Client: How does a small helical binder grip a patch of strands where aromatic and aliphatic side chains lie among charged ones? My target is a DUF192 domain-containing protein from Schleiferia thermophila, possibly a single domain of it.

The target sequence is MRNVILAAVGLMVVATACTTSDEQSNEVNTQRVYEPKFRHDGYLWILDGSAKDTIALLEIEVAVSDEEIQYGMMYRRSMAENRGMLFVMKNERPQSFWMKNTYIPLDIVYINSQKRIVSIQKEAEPLSERSLPSYEPALYVLEVNAGYCDRHGVKVGDLVLFEYNR

The 65-residue starting minibinder is DDDEREELEEQYARAKQKKEKLEAKLEELENSEDAESEETQLQIRILELKIQMLEMRMARLEAQL

Backbone model:
């Protein structure tokens, strides 16, 4: 196996003088693996619906640009239990996410402008292109490892607080 | 390099400024006449958690400087 460029499809990689092979050789000898790394942008607390008890604390990476939101967790191979990705959407409306190019099984948590969880798509299937709607208007989306919500008691109506630098 | 250090210092300064603003609001609530009410106590708790998150961000940034 000469070279495997595991670039995230749709991410430009500066090509060295690659002979494509036009061919053949048609490929570079080194395996190139594009694996986006976690960027620590801040923290997120989940509190129960009464806001009297803390449920969990996460380290978060924050997606705000159209490109970051489109890419999301694509191509990543693992995520620590206490980490997640927070998507900050432009408008509060029904949202729809999918697992295209996404290897990590996820819980997808939809959050309204009042910072309340409005719906959760649990155990989203890796690589599925099926729509996973919020059903309710959401302004934020939080992605965590699949089963996180059941393991930690995260449920609809819970409050989310976050502080990040972006 | 110098550009990265400047970015980290700016992030630290912004977090510190926000923390100070929240601390001032926390003190205002703690000194208010309705400080003992359940509603005000919940607001105080929420501010304390936000301040904690800013302190963790500042500590992390400081370790990188």
């Amino acid at each position: 196996m000469r070279n495997v460029i595991l670039a995230a499809v749709g991410l430009m990689v500066v090509a060295t003088a690659c002979t494509t092979s036009d061919e053949q050789s048609n490929e570079v000898n080194t395996q190139r693996v594009y694996e986006p790394k976690f960027r620590h942008d801040g923290y997120l607390w989940i509190l129960d619906g009464s806001a009297k008890d803390t449920i969990a604390l996460l380290e978060i990476e924050v997606a705000v640009s159209d490109e970051e939101i489109q890419y999301g967790m694509m191509y990543r191979r693992s995520m620590a239990e206490n980490r997640g990705m927070l998507f900050v959407m432009k408008n509060e409306r029904p949202q729809s996410f999918w697992m295209k190019n996404t290897y990590i099984p996820l819980d997808i948590v939809y959050i309204n402008s009042q910072k309340r969880i409005v719906s959760i798509q649990k155990e989203a299937e890796p690589l599925s292109e099926r729509s996973l709607p919020s059903y309710e208007p959401a302004l934020y989306v939080l992605e965590v490892n699949a089963g996180y919500c059941d393991r930690h008691g995260v449920k609809v109506g819970d409050l989310v607080l976050f502080e990040y630098n972006r | 390099d110098d550009d990265e250090r400047e970015e980290l210092e700016e992030q630290y300064a912004r977090a510190k400024q926000k923390k100070e603003k929240l601390e001032a609001k926390l003190e205002e609530l703690e000194n208010s006449e309705d400080a003992e009410s359940e509603e005000t106590q919940l607001q105080i708790r929420i501010l304390e958690l936000k301040i904690q998150m800013l302190e963790m961000r500042m500590a992390r940034l400081e370790a990188q400087l």

Consultant: It has to cover the greasy surface while giving nearby polar groups partners to replace water. All structures and binding changes here are computed, with none measured in a lab. At the start, the binder's second helix lays L49, M53 and M56 across a patch that includes the target's Y43, W45, L47 and L161. From the first helix, K18 forms a salt bridge with target E163, while Q11 and R14 meet target N165.

Client: What does the first round, R45W/L54G/M56Y, do to the binder?

Consultant: Computed binding goes down sharply, and the variant has no reliable placement. Binder R45 had hydrogen-bonded to the backbone of target K52, L54 lay against target E163, and M56 against target Y43 and L57. Glycine may loosen the helix, or the new rings may not fit, but the effects can't be separated.

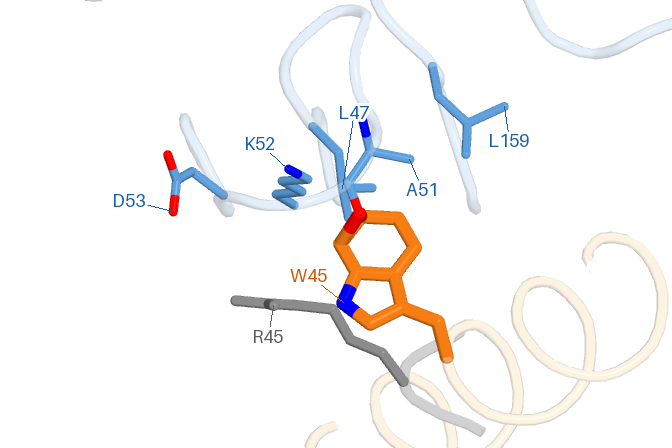
Binder edit R45W near target L47, A51, K52, D53 and L159, with the old side chain gray, the new one orange and target residues blue. These views use one predicted model apiece and draw its polar contacts as dashes; the text goes by what most predictions agree on, which may be fewer bonds.

Client: And L22Y/L42A/R60K?

Consultant: This is predicted to be beneficial, and it becomes the working design. Binder L22 had no lasting contact, whereas Y22 packs against target E163 and hydrogen-bonds to it, as a long ring tipped with a hydroxyl can. A42 gives up leucine's contact with target A51. K60 stays against target H40 and adds a salt bridge to E59, while binder R57 gains hydrogen bonds to H40. The new polar contacts plausibly help, though no single edit can take the credit.

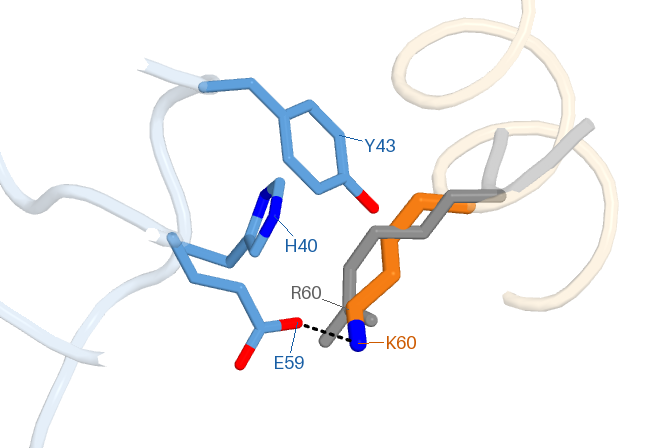
Binder edit R60K with target H40, Y43 and E59.

Client: What about R14K/I46D?

Consultant: It scores far below the working design, with no dependable pose. Binder R14 only grazed target N165 and R166, but I46 rested on target L161. A carboxylate against that leucine is my likelier suspect, since it would shed water without gaining a partner.

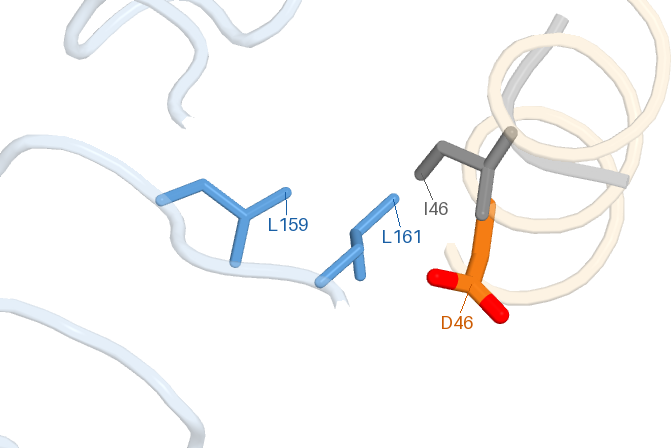
Binder edit I46D with target L159 and L161.

Client: How does A15L/E38W fare?

Consultant: The pair is predicted to be strongly deleterious, leaving the binder's position uncertain. Tryptophan cannot make the salt bridge that binder E38 had with target K52, and leucine adds bulk where A15 just brushed target N165. Either could matter.

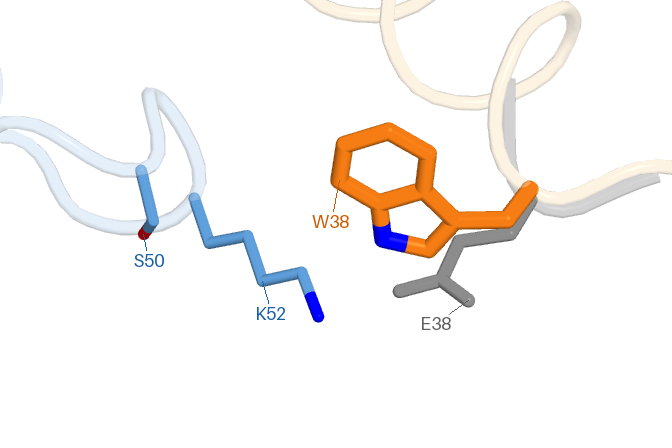
Binder edit E38W, laid onto the earlier design's pose, with target S50 and K52.

Client: Next is I46F/M56E/K60L.

Consultant: Computed binding falls steeply, and no trustworthy complex emerges. The edits put a ring where binder I46 met target L161, a charge where M56 covered target Y43 and L57, and a hydrocarbon where K60 paired with target E59. Each is a possible mismatch of shape or polarity.

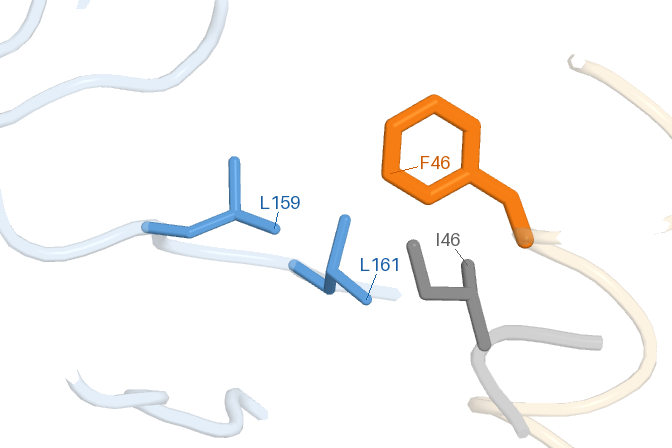
Binder edit I46F with target L159 and L161.

Client: What happens with K18Y/L49P/K60E?

Consultant: That scores far lower, without a settled pose. Binder L49 had nestled among target W45, L47, T54 and L161, and proline, lacking a backbone NH, tends to disrupt a helix. The lysines that paired with target E163 and E59 also go, so there are several plausible causes.

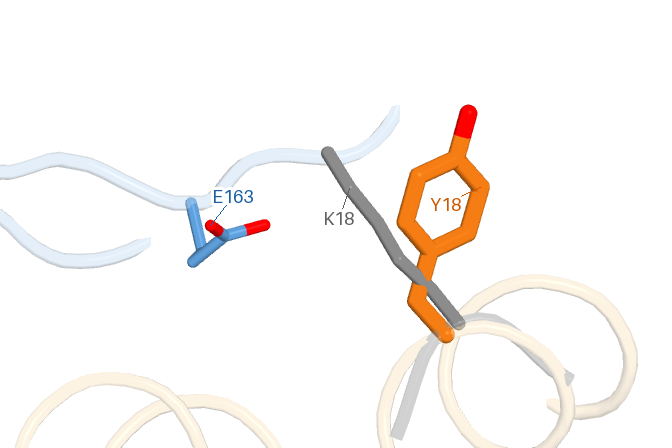
Binder edit K18Y, laid onto the earlier design's pose, with target E163.

Client: And the round with L49V/R57K/L61E?

Consultant: It is predicted to be markedly deleterious. The shorter V49 keeps target W45, L47 and L161 but misses T54. Binder R57 had hydrogen-bonded to the backbone of target H40 and D41 and to the side chains of H40 and N165, and K57 retains only the bond to N165. E61, replacing a leucine that hardly reached N165, bonds to it too, but binder Y22 loses target E163. I infer that arginine's broad guanidinium ties this end together better than lysine's single amine, although that edit isn't isolated.

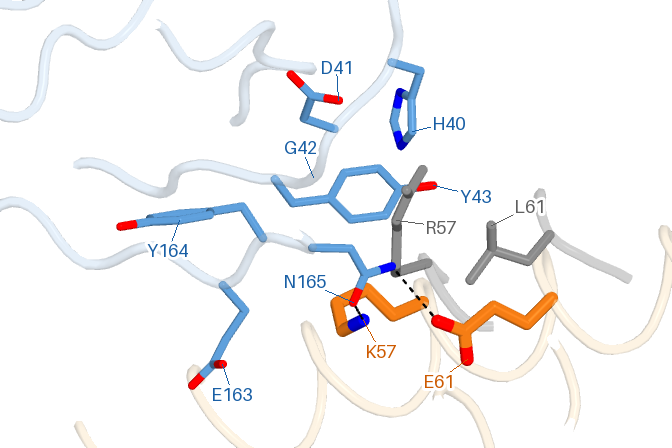
Binder edits R57K/L61E with target H40, D41, Y43, E163 and N165 among the residues drawn.

Client: What comes of L49K/M53A/K60A?

Consultant: The set is predicted to be roughly neutral, so the working design stays. Binder K49 still lies along target W45, L47 and L161 and hydrogen-bonds to T54, so lysine's hydrocarbon stem seems able to stand in for leucine. A53 keeps only target E163 from methionine's wide footprint, and A60 loses the salt bridge to target E59. Binder R45 gains hydrogen bonds to the backbone of target S50 and A51, which may help offset those losses.

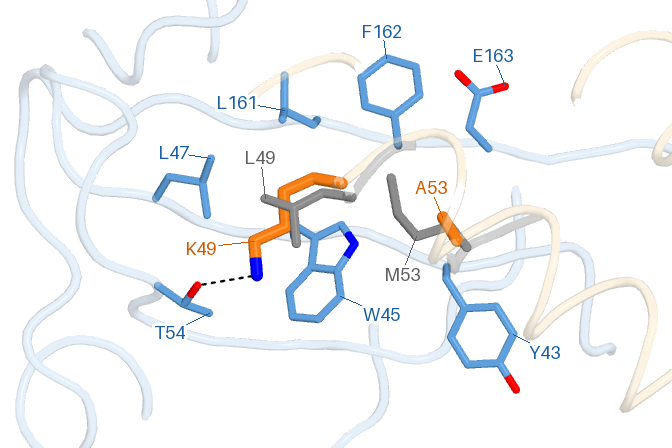
Binder edits L49K/M53A with target Y43, W45, L47, T54, L161, F162 and E163.

Client: How about E38Q/K60I?

Consultant: Computed binding drops a long way, and the pose becomes unreliable. The edits remove the binder's salt bridges to target K52 and E59. Since K60A was tolerated in the previous combination, losing the E59 pairing is unlikely to be the whole explanation. The missing charge at binder position 38 or isoleucine's branched shape may contribute.

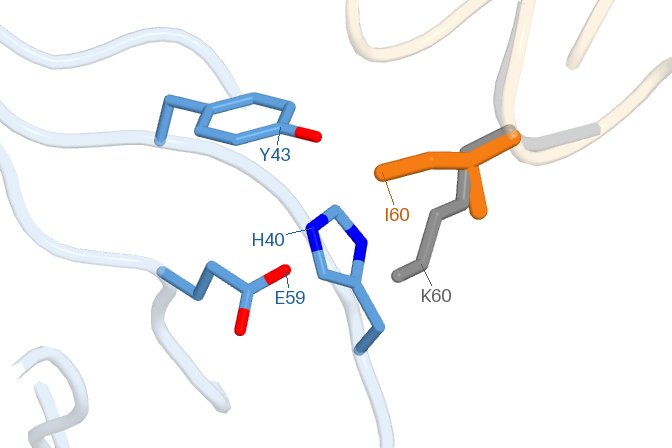
Binder edit K60I, laid onto the earlier design's pose, with target H40, Y43 and E59.

Client: What does M53L/L65M give?

Consultant: It scores above the working design and takes its place. Binder L53 covers target Y43, L44, W45, F162 and E163 as methionine did, though it no longer reaches L161. Position 65 has no regular contact before or after. Binder L49 gains a backbone hydrogen bond to target W45 as Q52 loses its bond there, R57 adds one to the backbone of target N165, and Q11 meets target R166. Leucine is less flexible than methionine and favors helices, so it may seat the binder better, but M65 could contribute indirectly.

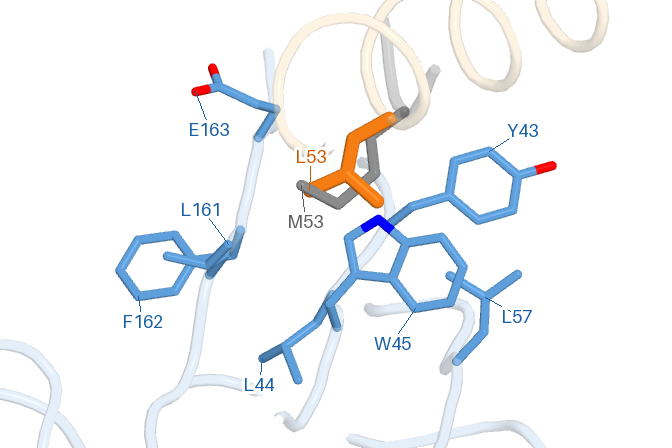
Binder edit M53L with target Y43, L44, W45, L57, L161, F162 and E163.

Client: Building on that, what about K18T/K60A?

Consultant: This scores well below the new working design. Binder T18 loses lysine's packing and salt bridge with target E163, and A60 leaves target H40. Binder Q11 and R14 also lose hydrogen bonds to target N165 and R166. Given the earlier tolerance of K60A, I suspect K18 helps anchor the first helix.

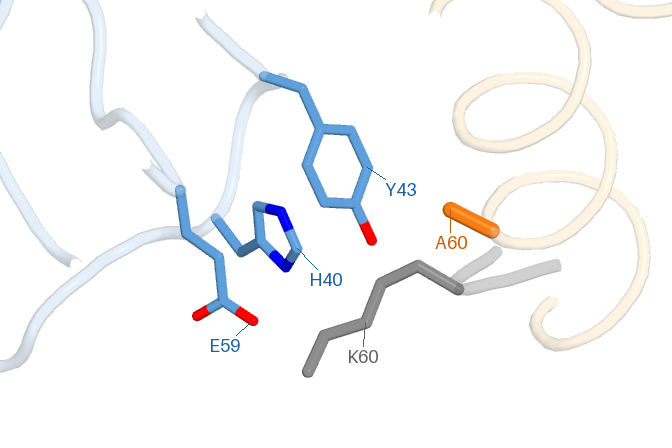
Binder edit K60A with target H40, Y43 and E59.

Client: And R45M/M56I?

Consultant: They are predicted to be heavily deleterious, with no convincing pose. Binder R45 by now only skimmed target A51, K52 and T54, while M56 lay on target Y43 and L57. Isoleucine branches close to the backbone and may lack methionine's reach, though the lost arginine could matter too.

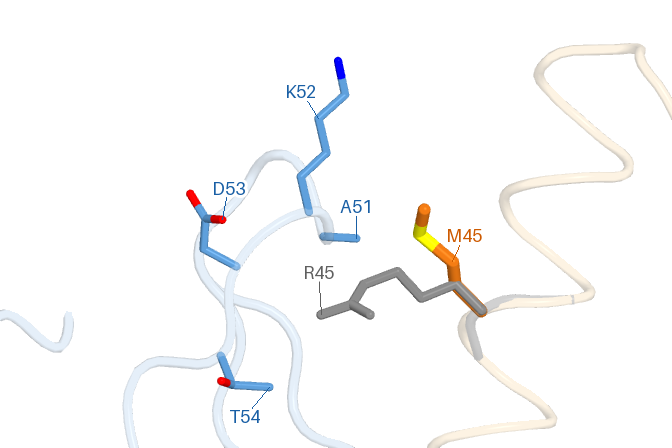
Binder edit R45M, laid onto the earlier design's pose, with target A51, K52, D53 and T54.

Client: What is the prediction for R45I/L49F?

Consultant: Computed binding goes far down, and the binder can't be placed with confidence. Phenylalanine may be too broad for the space that binder L49 filled among target W45, L47, T54 and L161. The light contacts of binder R45 explain little, yet every variant replacing it has fared badly.

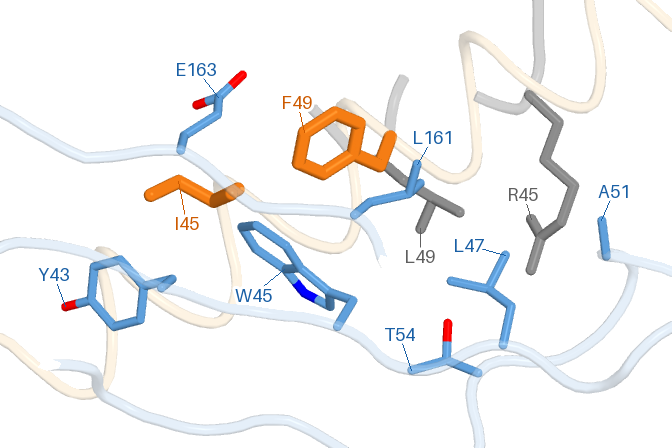
Binder edits R45I/L49F with target W45, L47, A51, T54 and L161 among the residues drawn.

Client: How does Y22F/L49S compare?

Consultant: It scores far below the working design and has no credible pose. Binder F22 lacks the hydroxyl that bonded to target E163. S49 is probably too short to cover target W45, L47 and L161, as both leucine and lysine could.

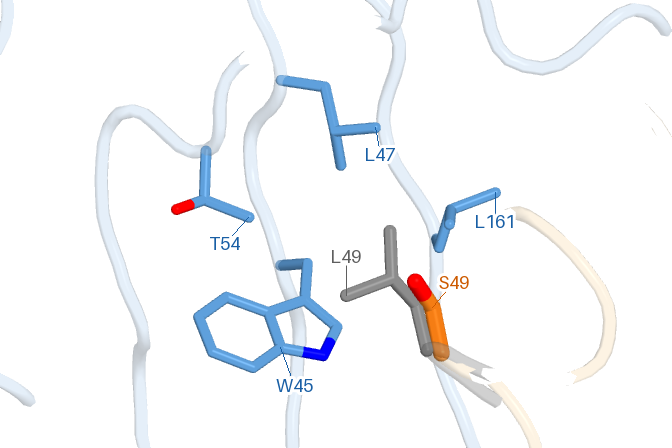
Binder edit L49S, laid onto the earlier design's pose, with target W45, L47, T54 and L161.

Client: What about L53Y/L54A?

Consultant: The predicted effect is severely deleterious, and the placement is again uncertain. Binder L53 sat against the target strands carrying Y43 and F162, where tyrosine may be too large. Alanine also trims the side chain with which binder L54 leaned on target E163.

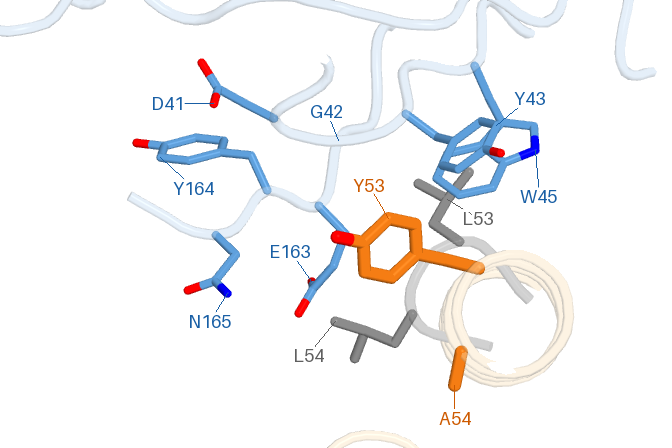
Binder edits L53Y/L54A with target Y43, W45, E163 and N165 among the residues drawn.

Client: And A15F/K21A/K50M?

Consultant: Computed binding goes down substantially. Binder F15 now presses on target N165, and M50 on target L161 and E163, where the old residues made only glancing contact. Position 21 has no stable contact either way. However, binder Q11 and R14 lose their hydrogen bonds to target N165 and R166. The new bulk may displace the first helix, so added packing need not be a gain.

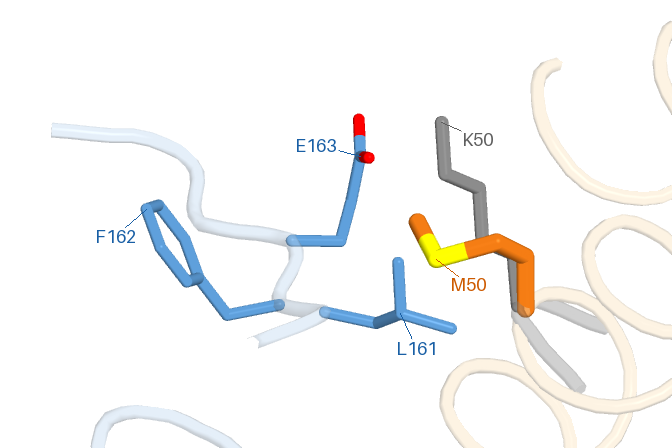
Binder edit K50M with target L161, F162 and E163.

Client: What does K18E/K50Q do?

Consultant: It scores plainly below the working design. Binder E18 loses the salt bridge to target E163, and Q50 only brushes target L161. Binder Q11 and R14 again lose their bonds to target N165 and R166, though I46 and L53 gain some hydrophobic packing. The drop is smaller than with K18T/K60A, so the lost anchor seems a better common explanation than charge repulsion.

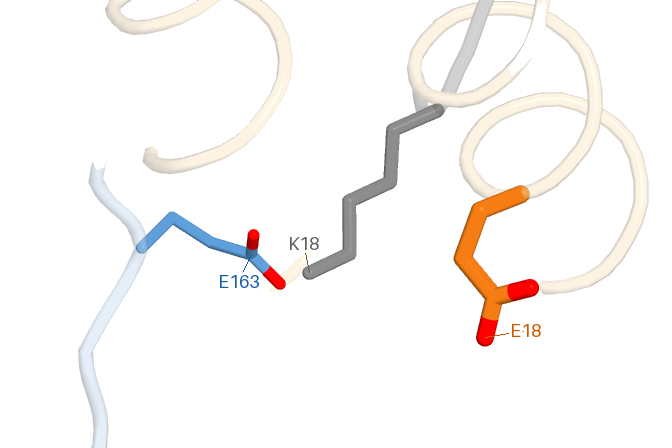
Binder edit K18E with target E163.

Client: Which design is best overall, and what does this target want?

Consultant: The best carries L22Y/L42A/M53L/R60K/L65M. It scores far above the start and has a confidently predicted interface.

Its sequence is DDDEREELEEQYARAKQKKEKYEAKLEELENSEDAESEETQAQIRILELKIQLLEMRMAKLEAQM

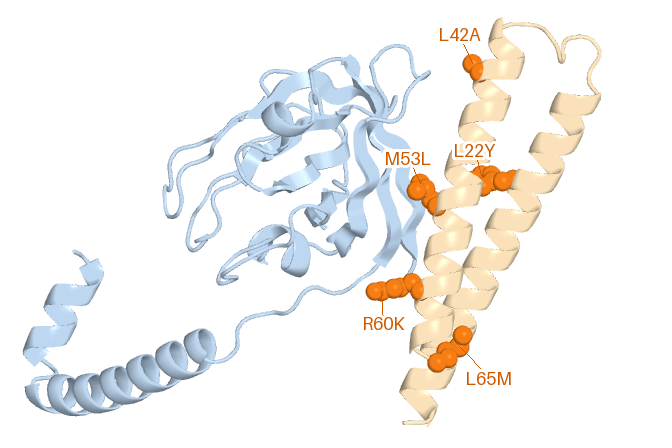
The whole final complex, with the target pale blue, the binder pale orange and side chains that differ from the start as orange spheres.

Consultant: The predictions favor a nonpolar stripe of moderately sized side chains on the binder's second helix: I46 on target L161, L49 among target W45, L47 and L161, L53 over target Y43 and W45, and M56 on target Y43 and L57. Lysine at 49 with alanines at 53 and 60 was tolerated, without a gain.

Around that stripe, they favor long side chains that donate hydrogen bonds. Binder K18 and Y22 address target E163, with L54 packed alongside. Binder R57 links target H40, D41 and N165, K60 rests on H40, and Q11 and R14 hold target N165 and R166.

They disfavor variants with aromatic rings or acids in the stripe, proline or glycine in that helix, extra bulk at binder position 15, or replacements for K18 or R57. Binder E38 and R45 also look worth keeping, though the final contacts don't show why. Every edit came with others, so these preferences remain inferences about predicted binding.